# Side-chain swaps in a minibinder against a Sel1 repeat protein

The target, a Sel1 repeat family protein from Flavobacterium: MKNYLLLLLLLVISCNEKVESKKNTAMGSAFYEGYRNEPKLEELWKSAYKKGDTISYLEMMDIFVLSGHENEFLYYAICMADKHNYRHANIEVYDILRKLPERNDRMNKIANYYLLRAIESGHKGAIRDLKERFGTDSPPKSEDYWKTIQ

The starting minibinder, 88 residues long: MSKKEKLAERIEELFKSLLKNSDNPKFVKKILEHLIFRLEDDFDDSPPFEEMYKFLKEALKIDDSEELKKFIKKNAKKQIKKFKKSVD

Structure prediction before any mutation:
Amino acid sequence: MKNYLLLLLLLVISCNEKVESKKNTAMGSAFYEGYRNEPKLEELWKSAYKKGDTISYLEMMDIFVLSGHENEFLYYAICMADKHNYRHANIEVYDILRKLPERNDRMNKIANYYLLRAIESGHKGAIRDLKERFGTDSPPKSEDYWKTIQ
Amino acid sequence: MSKKEKLAERIEELFKSLLKNSDNPKFVKKILEHLIFRLEDDFDDSPPFEEMYKFLKEALKIDDSEELKKFIKKNAKKQIKKFKKSVD
């Protein structure tokens, strides 16, 4: 009743989006074609997630961002940040969440949590801009902050 | 190939994309922002990286599309060459 109708609707939406969303990016064809190359993306993701391969992760990020699909990359950034504590993934989660047009207060707090993780994992840009982004030079530890935002 | 050399190769490809797409100001701005994001962490503060960072920041400030195109075409190849020499 409910589940297979939702799946059928998603399939219809996917077919329609395939034509429309690709025309709207105004991106270079190489990144658009990279985004459509699902076997290659799966290979990159397996290496990034299973092995902590930061080069494969960054190649995926370049493809998603420069093909106009940066919000979709949030999933991969969270996974890489949580499993491998990769500093670039931590700051990417912060950046994506802060740019979402309908973010709420909870999402802003989660973004700040990943900002703190980026700082603790040594991201130079996050450290440099701490006061501007977080509002203080003396932030809590990310673990303590997380407890306050449950 | 070393991890540093692999990272530099990806940056070089992004710079080549900047040149290739210099006639598309919206996409150029997107590439500039992304390159700045990538450079904030993955490379040291040596003079070639600092120069590249300043170049990208200056380019991002240019609002006129024809001026931006000229600025990129005049400077990007030099920045790529200096960047490649700084990475072994």

All structures and outcomes here were computed, with each swap judged from a predicted interface rather than by measurement.

The site on the target was mostly helical. It mixed nonpolar side chains (F31, I55, L58, M61, V65, L66, I91) with acidic ones (E59, D62, E70, E92, D95), and extended to R87, H88 and the loop from H123 to G125. The binder met it with helices 1 and 2. Each variant below was made from the template, meaning the best design up to that point.

## R38I

The helix 2 swap R38I sent computed binding down. Arginine had lain against the target's L58 and M61 and formed a salt bridge with D62, whereas isoleucine only grazed M61, D62 and H88. A short, branched side chain probably lacked both the reach and the charge for this spot. The starting design remained the template.

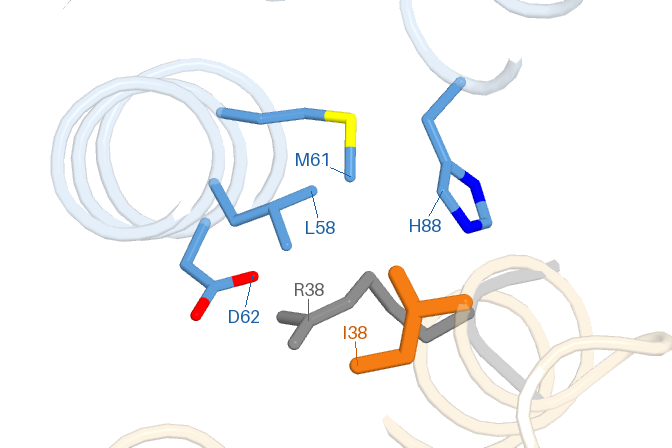
R38I, with the old side chain in gray, the new one in orange and target residues L58, M61, D62 and H88 in blue. Each close-up shows one of several predicted models, with close polar atoms joined by dashes; the text goes by what most predictions agree on, which may be fewer bonds.

## N21V, F27T and H34L

Computed binding fell sharply with N21V in helix 1 and F27T and H34L in helix 2. V21 gained contact with the target's M27, but T27 gave up nearly all of the phenylalanine's packing against M27, G28, F31 and L66. The binder's H34 had touched the target's M61, V65 and L66 and hydrogen-bonded to D62; leucine kept only L66. Losing either ring could explain the drop, and no swap was kept.

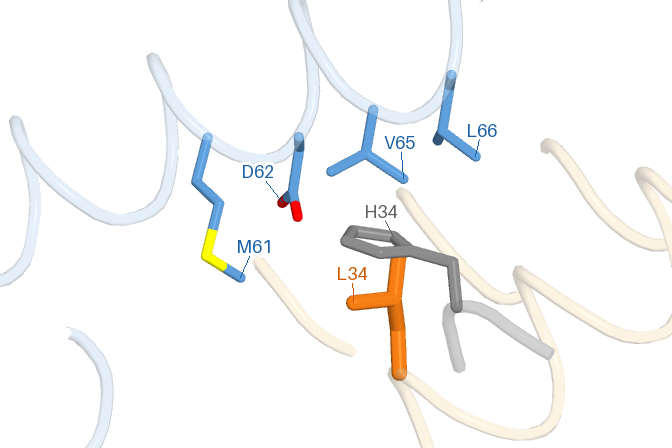
H34L beside the target's M61, D62, V65 and L66.

## S17A

With S17A in helix 1, computed binding went up. Serine and alanine both rested against the target's F31, so the contacts alone did not explain the gain. Alanine favors a helix more than serine does, and it may have suited the aromatic neighbor better than a hydroxyl did. This variant became the template.

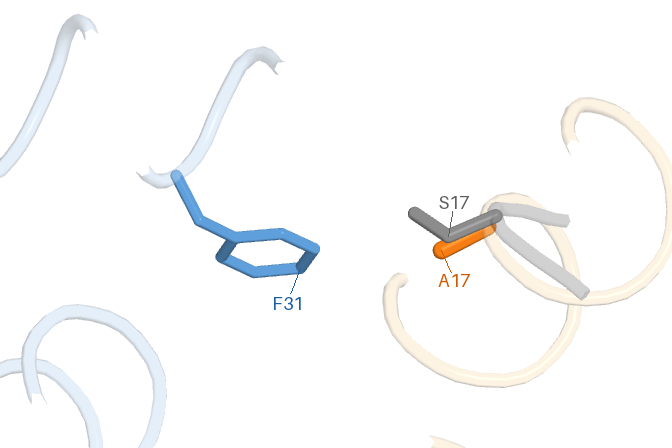
S17A next to the target's F31.

## L7I, F37K and R38V

Combining L7I in helix 1 with F37K and R38V in helix 2 drove computed binding far down. The binder's F37 had covered the target's M61, I91, E92 and D95, and lysine traded that packing for salt bridges to E92 and D95. V38 had no stable partner, and I7 only brushed the target's I55. The new charge pairs apparently could not offset these losses, and the template stood.

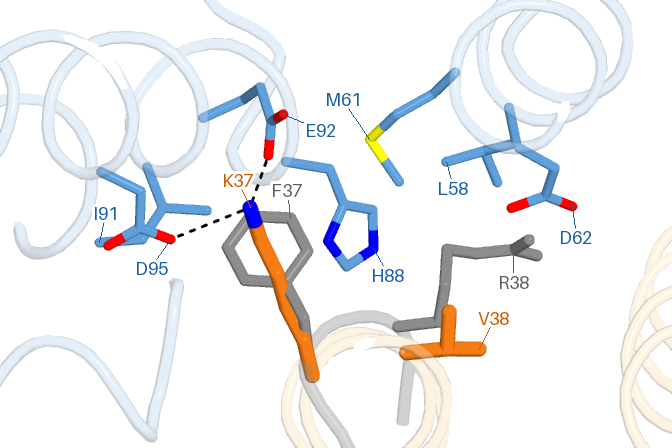
F37K and R38V among the target's L58, M61, D62, I91, E92 and D95.

## L14Y, R38Y and Y53I

A large fall in computed binding followed L14Y, R38Y and Y53I, in helices 1, 2 and 3 respectively. Y14 left the target's F31 for V65 and L66 and hydrogen-bonded to D62. Y38 met the target's L58 and H88 but offered no salt bridge, while I53 lost a faint contact with R128. The binder shifted, perhaps to fit the new rings, and its K6 and L7 came off the target's I55. The swaps were dropped.

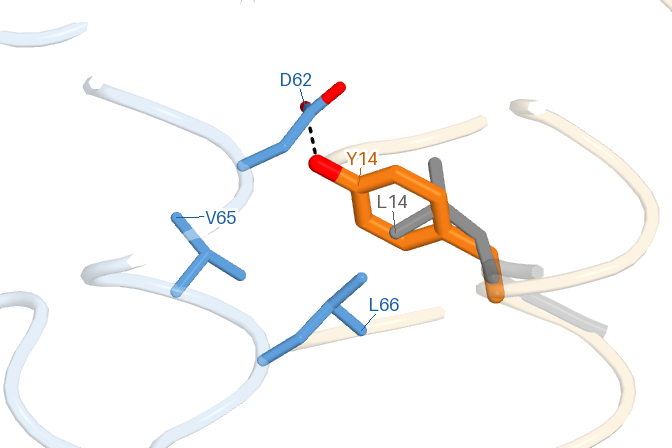
L14Y near the target's D62, V65 and L66, with the old binder laid onto the new pose.

## R38G

Computed binding went down when R38G removed the side chain altogether. Packing against the target's L58 and the bridge to D62 both vanished, leaving a glancing contact with H88. The binder's R10 picked up L58, as it had with R38I, but again that seemed a poor substitute. Glycine may also have loosened helix 2. Arginine stayed.

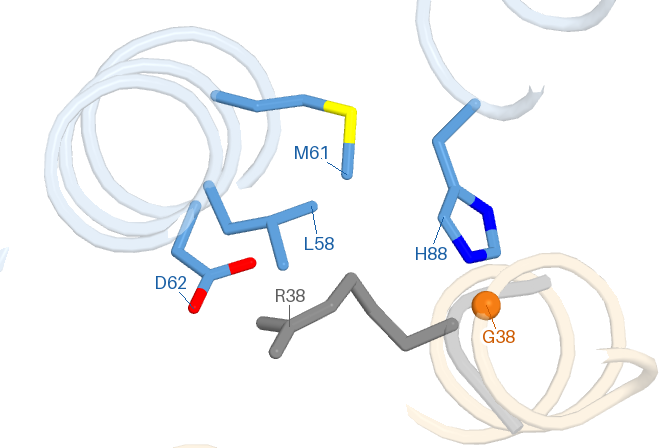
R38G with the target's L58, M61, D62 and H88.

## R10N, R38K and F43A

Together, R10N in helix 1, R38K in helix 2 and F43A in the following loop lowered computed binding steeply. K38 still bridged to the target's D62, though it leaned on M61 in place of L58. N10 reduced its own salt bridge with D62 to a hydrogen bond, and A43 lost a light touch on the target's K124. A positive charge at position 38 was not enough in this combination, which was discarded.

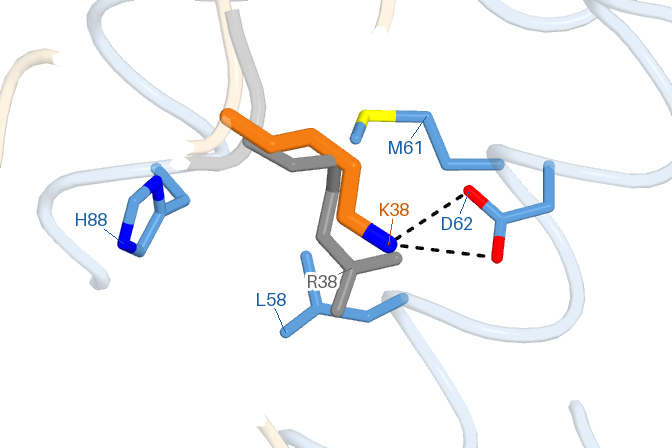
R38K facing the target's L58, M61, D62 and H88.

## H34Q

H34Q alone brought computed binding far down. Histidine had nestled among the target's M61, D62, V65 and L66, with a hydrogen bond to D62, while glutamine merely skimmed M61 and V65. The binder's F27 and F37 also lost some packing. Since glutamine can form hydrogen bonds too, the ring's shape probably mattered along with its polarity. The template kept H34.

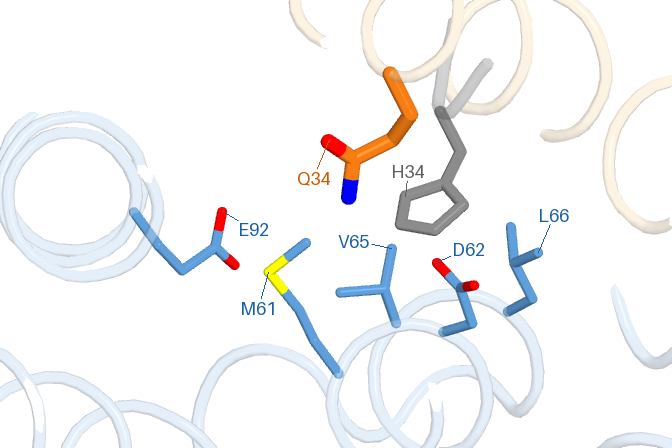
H34Q amid the target's M61, D62, V65, L66 and E92.

## L7K, F37Y and E40Y

Computed binding dropped heavily with L7K in helix 1 and F37Y and E40Y in helix 2. K7 lay along the target's I55 and L58 but brought its positive charge near R87. Y37 kept most of the old ring's packing and added hydrogen bonds to the target's E92. Y40 exchanged a salt bridge with the target's R133 for contact with G125 and R128. Repulsion or added bulk may have been responsible, and none of the swaps was retained.

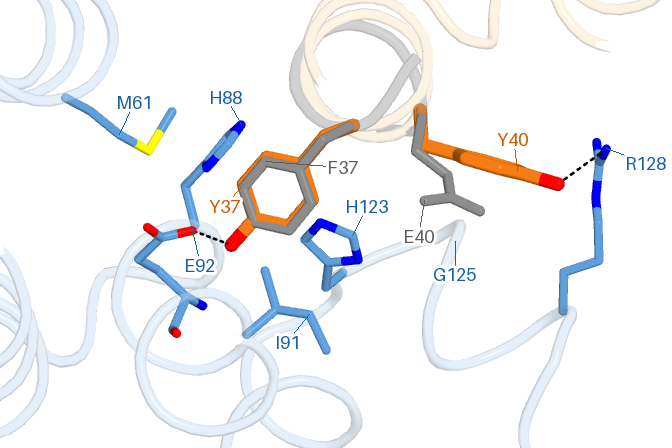
F37Y and E40Y with the target's M61, I91, E92, G125 and R128.

## I31L, H34V and E40N

The helix 2 swaps I31L, H34V and E40N took computed binding down a long way. L31 preserved contact with the target's L66, but V34 scarcely reached D62 and V65. N40 escaped the like charge of the target's D129 while forfeiting the bridge to R133. The H34Q result made the missing histidine a likely cause, though this variant did not isolate it. The template was unchanged.

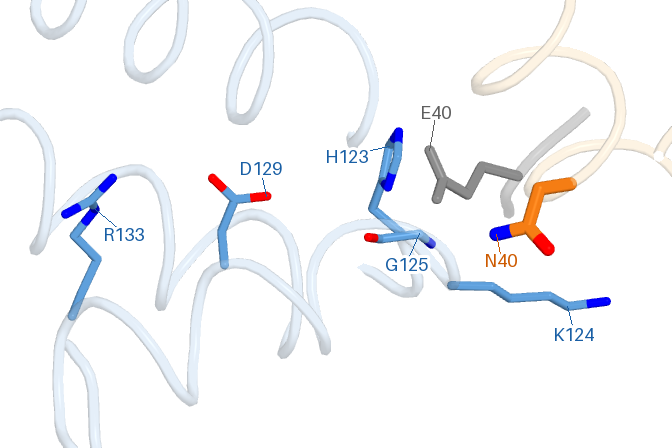
E40N near the target's H123, K124, G125, D129 and R133.

## L7A, E40L and D42N

With L7A in helix 1 and E40L and D42N in helix 2, computed binding plunged. The variant could not be placed reliably on the target, so its contacts were unknown. In the template, these positions had supplied packing against the target's I55, a salt bridge to R133 and a hydrogen bond to H88, respectively. All three original residues stayed.

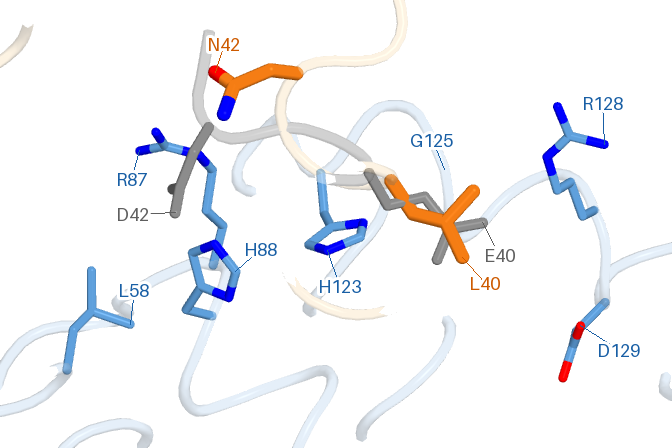
E40L and D42N with the target's R87, H88, H123, G125, R128 and D129.

## R10Y

The single swap R10Y cut computed binding severely and was not kept. Arginine had stretched from helix 1 past the target's E59 to pair with D62. The tyrosine variant gave no trustworthy pose, but a plausible inference was that a neutral ring could not replace a flexible cation over this acidic patch.

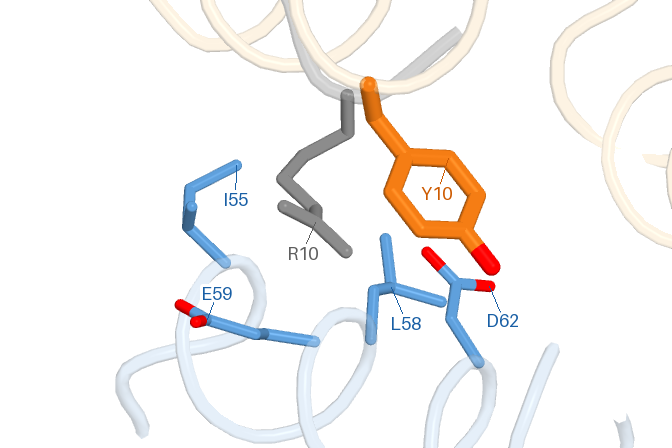
R10Y laid onto the earlier design's pose, beside the target's I55, L58, E59 and D62.

## R38P

R38P pushed computed binding far down. Like glycine, proline lost the target's L58 and D62 and only grazed H88. Proline also lacks the backbone NH that a helix uses for hydrogen bonding, so distortion of helix 2 may explain why it cost more than glycine or isoleucine. The template held.

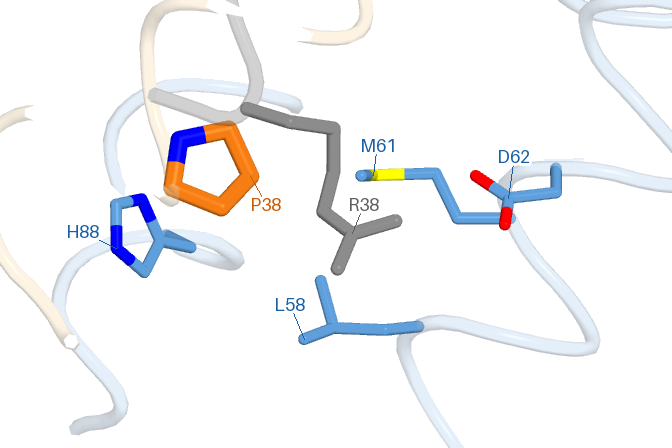
R38P opposite the target's L58, M61, D62 and H88.

## L14E, K30S and R38K

Computed binding sank far below the template's with L14E in helix 1 and K30S and R38K in helix 2. No dependable pose emerged. The binder's L14 had touched the target's F31 and D62, so glutamate may have set one acid against another. K30 had lain against the target's V65 and hydrogen-bonded to its backbone, probably beyond a serine's reach. These effects could not be separated from that of R38K, and the variant was set aside.

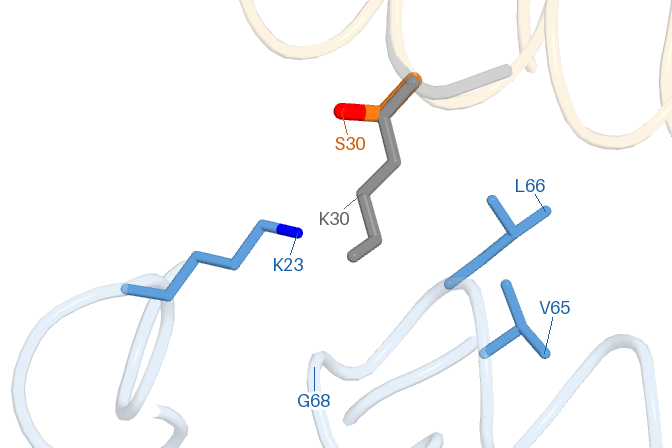
K30S laid onto the earlier design's pose, near the target's K23, V65, L66 and G68.

## K6Y

After K6Y in helix 1, computed binding was much lower. Tyrosine met the target's I55 as lysine had, but the binder's L7, R10 and L14 lost their packing against the target's I55, E59 and D62, respectively. The bulky ring may have disturbed how the whole helix sat. Lysine was retained.

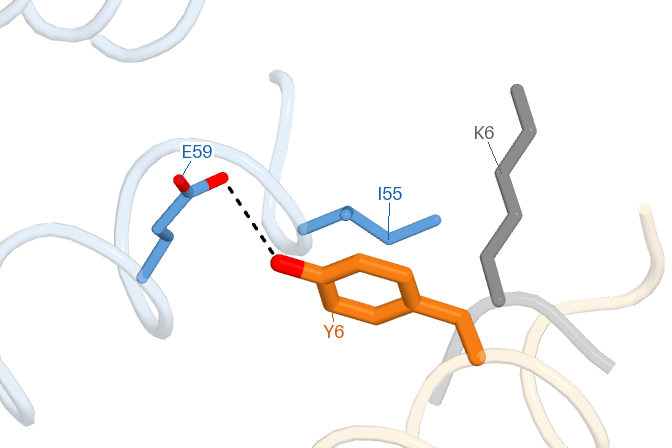
K6Y alongside the target's I55 and E59.

## L7Y, D41S and K57L

Computed binding rose with L7Y, D41S and K57L, in helices 1, 2 and 3 respectively. Y7 rested on the target's L58 in place of I55. S41 gave up the aspartate's salt bridge to the target's R87 and its bond to the K124 backbone. Instead it touched H88, hydrogen-bonded to H123 and bonded to R87 through its own backbone.

The binder's D42 took over the salt bridge to R87, while E40 lost both its bridge to the target's R133 and its closeness to D129. L57 had no lasting contact with the target. A better fit around the target's L58 or H88 may have helped, but no single swap could be credited. All three entered the template.

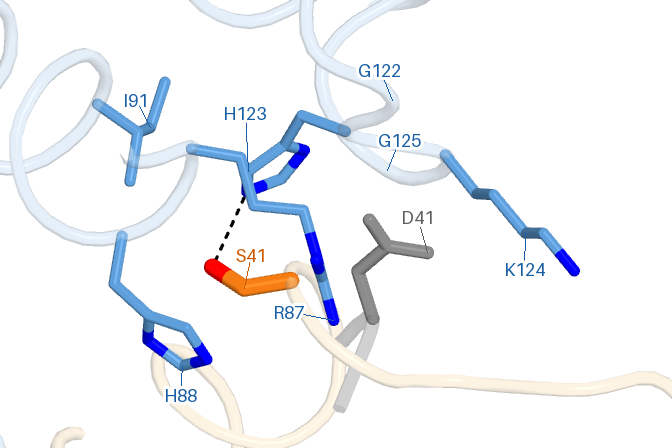
D41S among the target's R87, H88, I91, H123, K124 and G125.

## The design with L7Y, S17A, D41S and K57L

The best design overall carried these four swaps. Its computed binding was far above that of the start, and its interface was predicted with confidence.

Its sequence: MSKKEKYAERIEELFKALLKNSDNPKFVKKILEHLIFRLESDFDDSPPFEEMYKFLLEALKIDDSEELKKFIKKNAKKQIKKFKKSVD

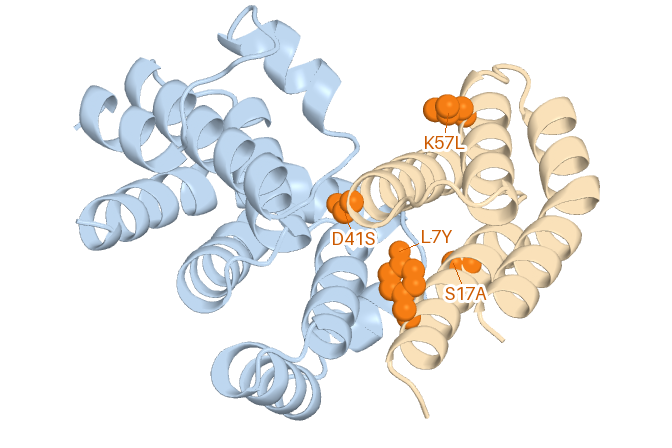
The whole final complex, with the target in pale blue, the binder in pale orange and the side chains that differ from the start as orange spheres.

## What this target wants from a binder

The predictions favored a binder that surrounded the target's D62 with R10, H34 and R38. Each combined a polar bond to that acid with packing against its neighbors, and replacing any one alone lowered computed binding. That pointed to long, positive side chains at binder positions 10 and 38 and a compact, hydrogen-bonding ring at 34.

Around this center, the favored design covered nonpolar surface. The binder's Y7 met the target's L58, L14 and A17 met F31, F27 and I31 met L66, and F37 met I91. Lysine was preferred to tyrosine at binder position 6, and alanine to serine at 17. At the polar edges, the binder's K30 paired with the target's E70, while a small S41 and an acidic D42 engaged R87 and H88. Apart from positions 6 and 17, these outer preferences rested only on combined swaps and were less certain.

The predictions argued against tyrosine at binder positions 6 and 10, glutamine at 34, and short or helix-breaking residues at 38, especially proline. They also disfavored combinations that gained new polar bonds while giving up established packing.